# Refining a nanobody against a cis-CaaD-like tautomerase

The target is a tautomerase cis-CaaD-like domain-containing protein from Actinomycetes.

Target sequence: MSVSLYYSATRPTPLTDVERAAVEGIVTAHMESFPYEYEETLYLYENGAGEPDAIVAGATKMPTDFDRVVPVLDHVLGSLTELRRSLPGAKWRVHLDDFDIPWDETDGYTLPE

Starting nanobody, numbered sequentially along the chain: QLQLVETGGGLVKPGGSLRLSCVVSGFTNSFYIMAWVRQAPGKELEWVSSIIANVALAYYEDSVKGRFTISTDNAKNTLYLQMSSLKPEDTAVYYCARESLDSPPGEYDHWGQGTQVTVSS

Predicted structure:
Amino acid sequence: MSVSLYYSATRPTPLTDVERAAVEGIVTAHMESFPYEYEETLYLYENGAGEPDAIVAGATKMPTDFDRVVPVLDHVLGSLTELRRSLPGAKWRVHLDDFDIPWDETDGYTLPE
Amino acid sequence: QLQLVETGGGLVKPGGSLRLSCVVSGFTNSFYIMAWVRQAPGKELEWVSSIIANVALAYYEDSVKGRFTISTDNAKNTLYLQMSSLKPEDTAVYYCARESLDSPPGEYDHWGQGTQVTVSS
């Protein structure tokens, strides 16, 4: 049995060229800083997974090694925070299966203590 | 004010079963990872099992896979460890603990007092 982090953003207007460049930059930085060779990274589906208003859609499967769960989650949530801040006017949902990850205006998407 | 209280330990014969409970009070977090960790006499602490709360994603140390089941009842704020096919090697003090989310993996910021499990003929 596996659990995945799912993430999506919808809005009626498509990505601008500036926003598209920002998304590409954030994904590139994410990939370059990701610490594990064989774990799933932030992954964005092409064409918003076929949803007409989706400007972001993707998923990351949780590691099978428990020691990697929090580091992978923190890394992906950090990148999703950057994405959300770069893409105004969108409705976001970020969730581990049925559990919604809360958004904080100051700290973004973090695992709360 | 976070408090973890374990119950359910005892003396059981090899092949027997026990269910440990850990009642959690004072929680304010919406996301947390809970663990069972044990210490046999004269040995170091050994991780047994962890669960990501609210999504029922569970992980187990290899020697207990198929014999132990970690679960939660969020309505009762209780973490469980169902132990079956118990062996003398499972004799230990069992602690419930919360994993620290601000630290390297395998570090715990809150601990219960522990409950003794003894598996003996």

All structures and effects described here come from computation, and none has been measured in the laboratory.

## Round 1

Three replacements go into the binder's CDR3: Glu99Val, Asp102Arg and Gly106Met. Glu99 lies against target Phe66, Asp102 sits near the like-charged target Glu113, and Gly106 has no stable contact.

The modelled interface improves greatly, and this design becomes the baseline. Arg102 forms a salt bridge with Glu113, while Val99 and Met106 both meet Phe66, although binder Pro105 leaves target Asp67 and Pro71. Turning repulsion into attraction and giving an aromatic ring nonpolar neighbours probably both help, but their shares cannot be separated.

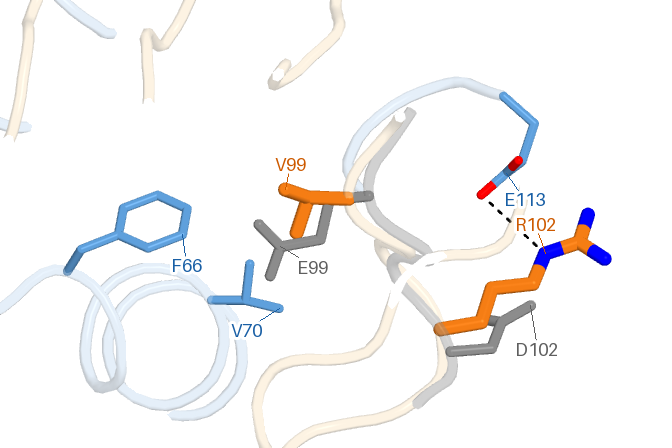
Asp102Arg and Glu99Val, with old side chains in gray, new ones in orange, and target Phe66, Val70 and Glu113 in blue. Throughout, dashed lines are the polar contacts of just the one model drawn; a bond that most other predictions lack is treated as absent in the text.

## Round 2

Ile52Arg and Leu57Phe alter CDR2, where Ile52 grazes target Val69 and Leu57 rests on target Val3 and Met62.

The predicted effect is strongly negative, so the baseline stays. No reliable pose emerges, leaving no new contacts to inspect. A long charged side chain and a rigid ring may be hard to accommodate on this nonpolar surface.

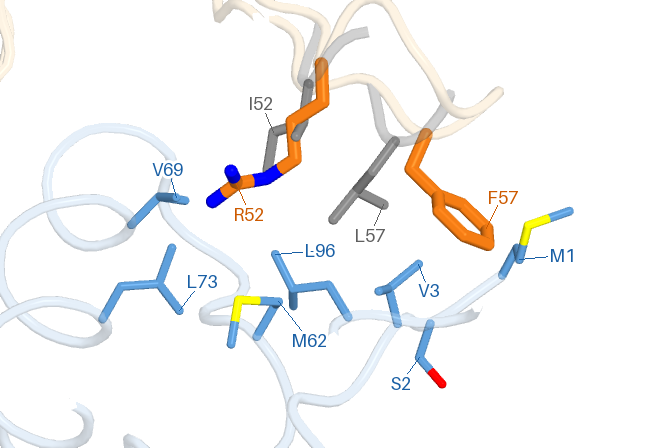
Ile52Arg and Leu57Phe, laid onto the earlier pose, near target Val3, Met62 and Val69.

## Round 3

Ile33Leu, Leu57Val and Leu101Ile exchange aliphatic side chains across the CDRs. Ile33 touches target Phe66, Leu57 spans target Val3 and Met62, and Leu101 meets target Leu111.

The variant underperforms in silico and is dropped. Leu33 and Ile101 keep their partners, but Val57 no longer reaches Met62. Binder Val55 also loses Val3, and binder Tyr59 loses its hydrogen bond to the backbone of target Pro63. The losses cluster in CDR2, which suggests that shortening position 57 is responsible.

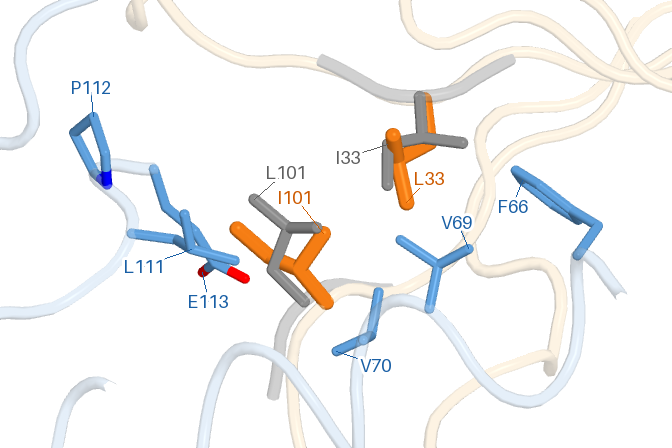
Leu101Ile and Ile33Leu with target Phe66, Val70 and Leu111.

## Round 4

In CDR3, Ser100Phe replaces a residue that brushes target Val70, and Arg102Tyr replaces the salt-bridge partner of target Glu113.

The pair is computed to be unfavorable and is not kept. Phe100 finds no lasting contact. Tyr102 still lies against Glu113 and hydrogen-bonds to the backbone of target Leu111, while binder Phe31 loses target Leu96. The neutral hydrogen bond probably fails to compensate for the missing charge pair.

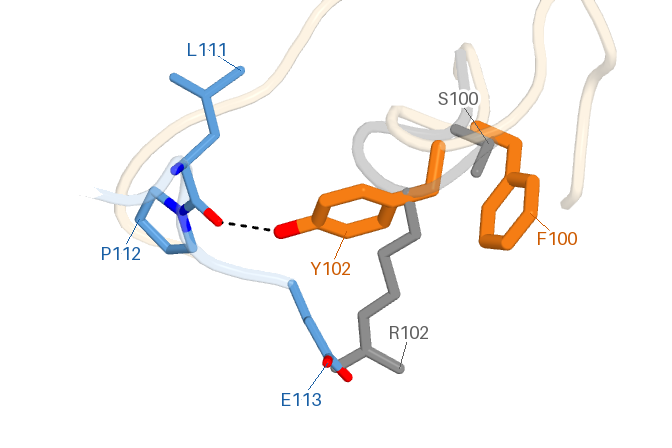
Arg102Tyr and Ser100Phe with target Leu111, Pro112 and Glu113.

## Round 5

Phe31Leu in CDR1 accompanies Val99Tyr and Pro104Asn in CDR3. Phe31 nestles among target Leu96, Phe99, Leu111 and Pro112, while Val99 and Pro104 touch the target's helical Phe66 and Pro71, respectively.

The modelled interface deteriorates sharply, and the baseline holds. Leu31 misses Leu111, and Asn104 lets go of Pro71. Tyr99 stays on Phe66, but the binder's framework Trp47 loses that ring. New contacts with target Pro112 and Val70 appear insufficient to offset this, and any of the replacements could contribute.

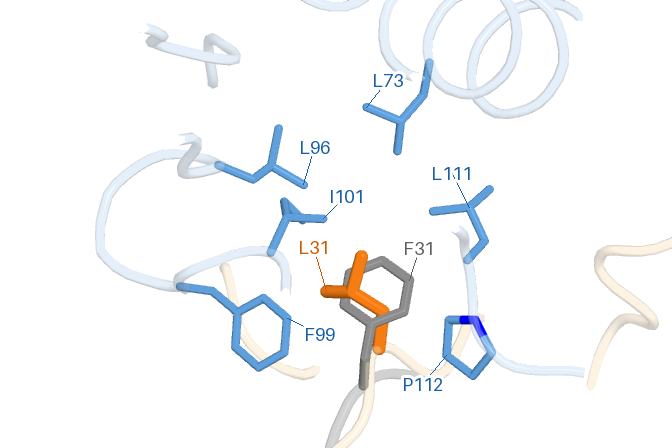
Phe31Leu among target Leu73, Leu96, Phe99, Leu111 and Pro112.

## Round 6

Phe31Leu and Pro104Asn return, now with Ser50Asn in CDR2. Ser50 borders target Phe66, Phe31 occupies the nonpolar cluster around target Phe99, and Pro104 meets target Pro71.

This variant also underperforms badly in silico and is discarded. Asn50 retains Phe66, but Leu31 loses target Leu96 and Leu111, and Asn104 disengages. Binder Trp47, Leu57 and Tyr59 shed contacts too. Suspicion falls on the replacements shared with the previous round, both of which reduce nonpolar packing.

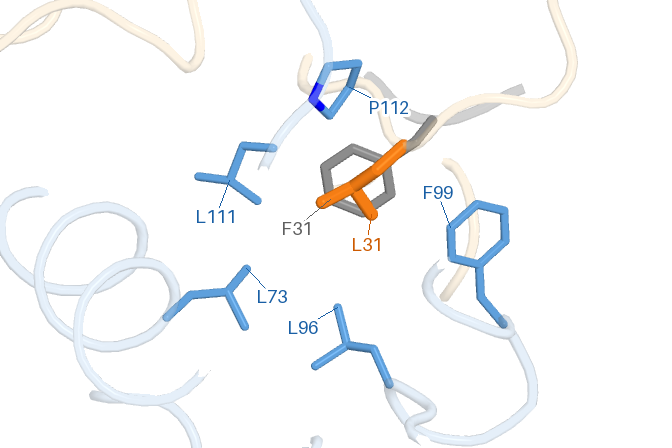
Phe31Leu beside target Leu96, Phe99, Leu111 and Pro112.

## Round 7

Phe31Val puts a small branched side chain into the cluster around target Phe99, and Pro104Tyr puts an aromatic ring where proline touches target Pro71.

The predicted effect is again very negative, and neither is retained. Tyr104 preserves the Pro71 contact, whereas Val31 reaches only target Phe99 and Leu111. Since keeping Pro71 brings no rescue, removal of the Phe31 ring is the likeliest common cause across these rounds, though none isolates it.

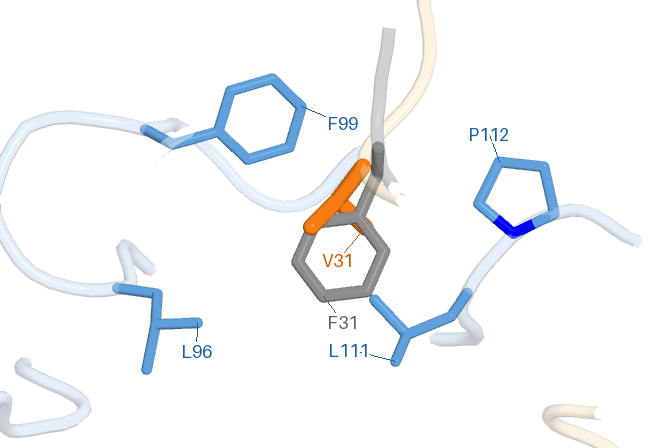
Phe31Val with target Leu96, Phe99, Leu111 and Pro112.

## Round 8

CDR3 receives Leu101Ile and Met106Arg. Leu101 leans on target Leu111, and Met106 on target Phe66.

The variant outperforms the baseline in silico and takes its place. Arg106 trades Phe66 for a salt bridge with the neighbouring target Asp67, which binder Pro105 now touches again. Ile101 keeps Leu111 and adds target Glu113, though binder Phe31 loses target Leu96. Pairing another acidic residue with arginine is a plausible source of the gain, but isoleucine may share the credit.

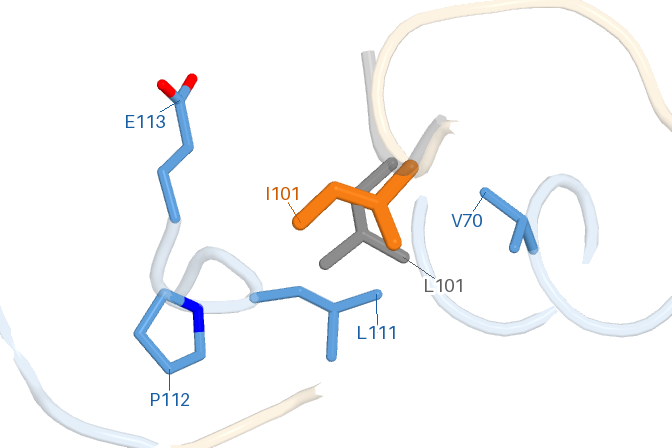
Leu101Ile with target Val70, Leu111, Pro112 and Glu113.

## Round 9

Tyr59Leu in CDR2 is combined with Pro105Thr in CDR3. Tyr59 hydrogen-bonds to the backbone of target Pro63 and lies along target Thr64, Asp65, Phe66 and Val69, where a loop enters a helix. Pro105 touches target Asp67.

The combination is computed to be highly unfavorable and is set aside. The binder can no longer be placed with confidence. Leucine lacks both the flat ring and the hydroxyl, although losing proline could also loosen CDR3.

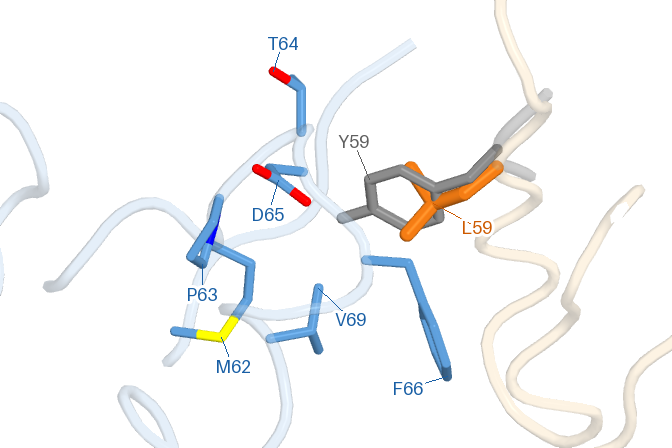
Tyr59Leu with target Met62 through Phe66 and Val69.

## Round 10

Tyr59Ile is made alone, changing the residue that runs along target Pro63 through Phe66 and Val69.

The predicted effect is strongly negative, so tyrosine stays. Again there is no dependable pose. This time the loss belongs to position 59 alone, suggesting that hydrophobic character is not enough there.

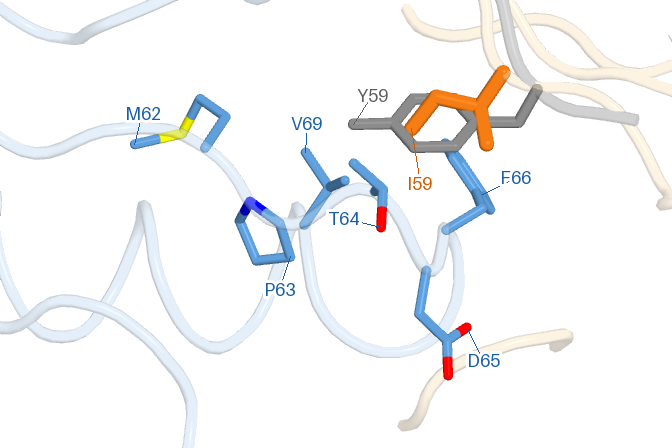
Tyr59Ile near target Pro63, Thr64, Asp65, Phe66 and Val69.

## Round 11

Tyr59Val places a still smaller side chain at the same junction of target loop and helix.

It underperforms by a wide margin in silico and is rejected, with no trustworthy placement of the binder. Leucine, isoleucine and valine together point to a need for tyrosine's ring, its hydrogen bond, or both.

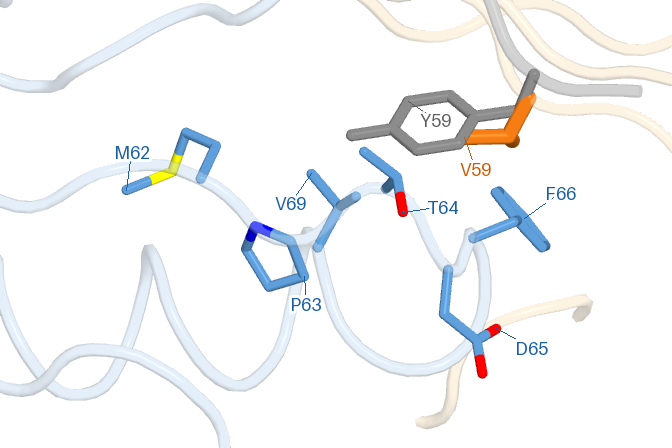
Tyr59Val beside target Met62 through Phe66 and Val69.

## Round 12

The replacements are Ser50Val, Leu57Met and Val99Ile. Ser50 and Val99 both contact target Phe66, while Leu57 covers target Val3 and Met62.

The modelled interface deteriorates markedly, leaving the baseline in place. Each new side chain keeps its predecessor's partners. Elsewhere, binder Asn29 gains target Pro112 and binder Ile101 loses target Glu113. These contacts do not explain so large a drop, though crowding around Phe66 is conceivable.

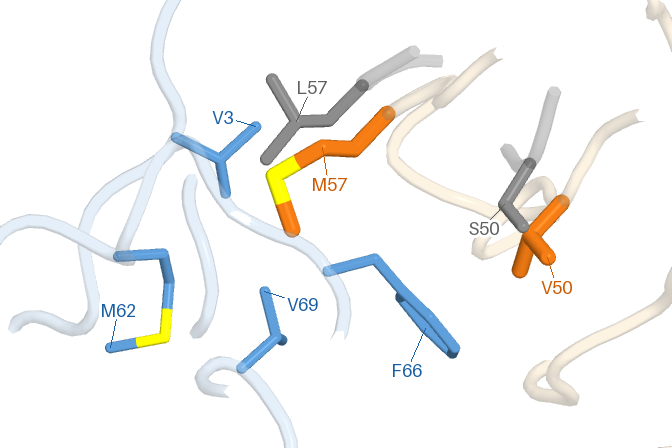
Leu57Met and Ser50Val with target Val3, Met62, Phe66 and Val69.

## Round 13

Asn29Ser shortens a CDR1 residue that touches target Glu113 and hydrogen-bonds to its backbone.

The predicted effect is essentially neutral, and the baseline is unchanged. Ser29 only skims target Pro112 and Glu113, so the asparagine's hydrogen bond seems to be worth little, perhaps because water can substitute for it.

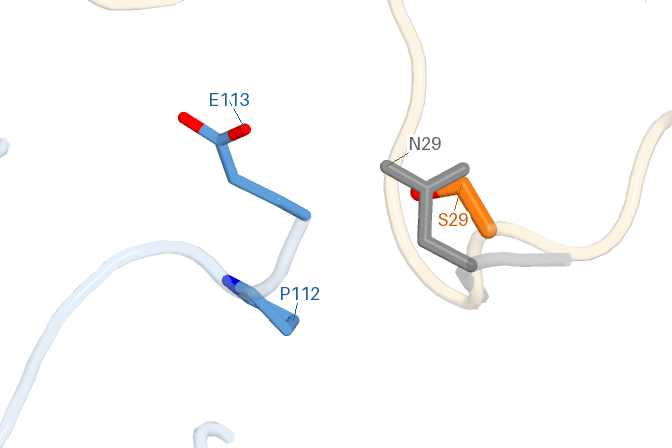
Asn29Ser with target Pro112 and Glu113.

## Round 14

Asn29Arg introduces a positive charge at the same position beside target Glu113.

The variant performs about level with the baseline in silico and is not adopted. Arg29 makes no persistent contact, while binder Ser30 picks up a hydrogen bond to the Glu113 backbone. An arginine near an acidic residue apparently offers little unless the geometry lets them pair.

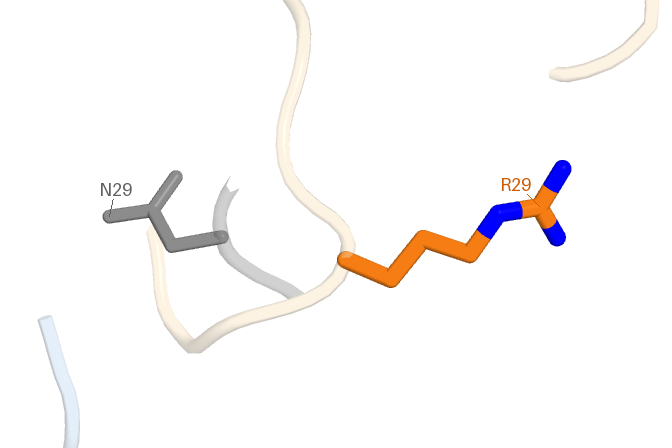
Asn29Arg, with the old binder laid onto the new pose and no target residue close enough to draw.

## Round 15

Asn54Gly and Leu57His both fall in CDR2. Asn54 rests against target Phe99, and Leu57 against target Val3 and Met62.

The pair is computed to be very unfavorable and is dropped. Gly54 hardly reaches Phe99, and His57 leaves Met62 to contact target Met1, Ser2 and Val3. Binder Tyr59 loses target Asp65 and its hydrogen bond to target Pro63. As with valine earlier, changing Leu57 may unsettle the nearby tyrosine, though the glycine could also be costly.

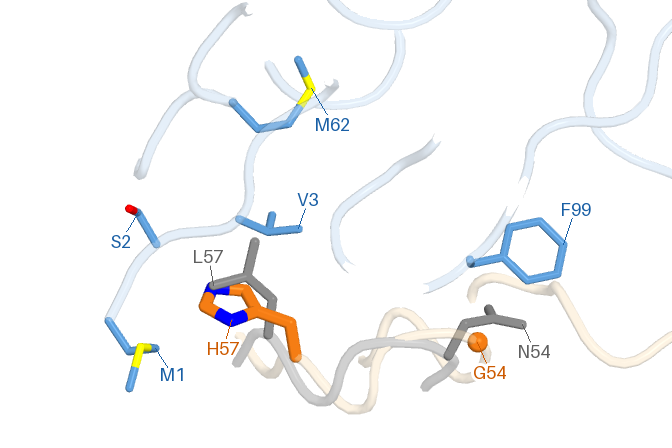
Leu57His and Asn54Gly with target Met1, Ser2, Val3, Met62 and Phe99.

## Round 16

Ser30Gly removes a CDR1 side chain that only brushes target Phe99 and Pro112.

The modelled interface improves, making this the new baseline. Gly30 itself touches little, but its neighbours rearrange. Binder Thr28 takes over from Asn29 in hydrogen-bonding to the backbone of target Glu113, and binder Phe31 gains target Leu73 and Leu96. Glycine's backbone freedom probably lets the adjacent ring settle more fully.

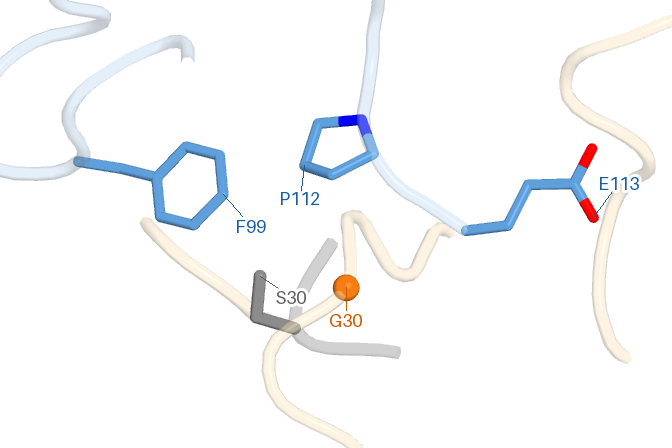
Ser30Gly with target Phe99, Pro112 and Glu113.

## Round 17

Gly30Ala, Phe31Tyr and Leu57Val are tried together. Gly30 skims target Phe99, Pro112 and Glu113, and Leu57 covers target Val3 and Met62. Phe31 contacts target Leu73, Leu96, Phe99, Leu111 and Pro112, with a main-chain hydrogen bond to Pro112.

The predicted effect is heavily negative, and the baseline stands. The pose shifts, Tyr31 has no stable contact, and Val57 keeps only Val3. Binder Thr28 and Tyr59 lose their hydrogen bonds, while binder Arg98 gains one to the Pro112 backbone. The nonpolar cluster may reject tyrosine's hydroxyl, but the other replacements are also suspects.

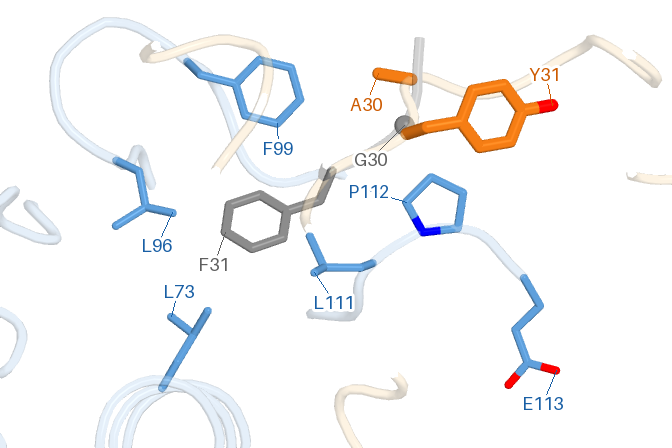
Phe31Tyr and Gly30Ala with target Leu73, Leu96, Phe99 and Leu111 through Glu113.

## What the target wants from a binder

The best design comes from round 16 and far outperforms the start in silico, with a confidently predicted interface. It carries Ser30Gly, Glu99Val, Leu101Ile, Asp102Arg and Gly106Arg.

Final sequence: QLQLVETGGGLVKPGGSLRLSCVVSGFTNGFYIMAWVRQAPGKELEWVSSIIANVALAYYEDSVKGRFTISTDNAKNTLYLQMSSLKPEDTAVYYCARVSIRSPPREYDHWGQGTQVTVSS

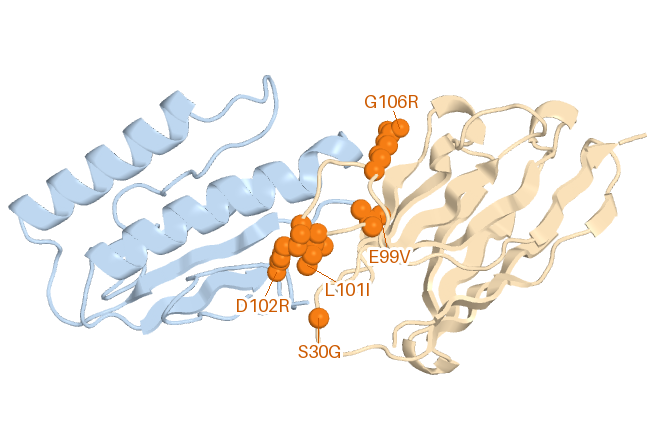
The final complex, with the target in pale blue, the binder in pale orange and side chains that differ from the start as orange spheres.

The predictions favor aromatic anchors on the binder: Phe31 in the nonpolar cluster around target Phe99, helped by a flexible Gly30, and Tyr59 along target Pro63 through Phe66. Binder Ile33, Trp47, Ser50 and Val99 surround target Phe66, while aliphatic Leu57 spans target Val3 and Met62 and Ile101 meets target Leu111. The preferred designs also place arginines at binder positions 102 and 106, paired with target Glu113 and Asp67, although neither was introduced alone. Binder position 29 appears tolerant.

The clearest thing to avoid in the models is an aliphatic residue at binder position 59. Combined replacements also argue against shrinking or hydroxylating Phe31, replacing Leu57, enlarging the side chains at 50 and 99, and leaving position 102 acidic or neutral.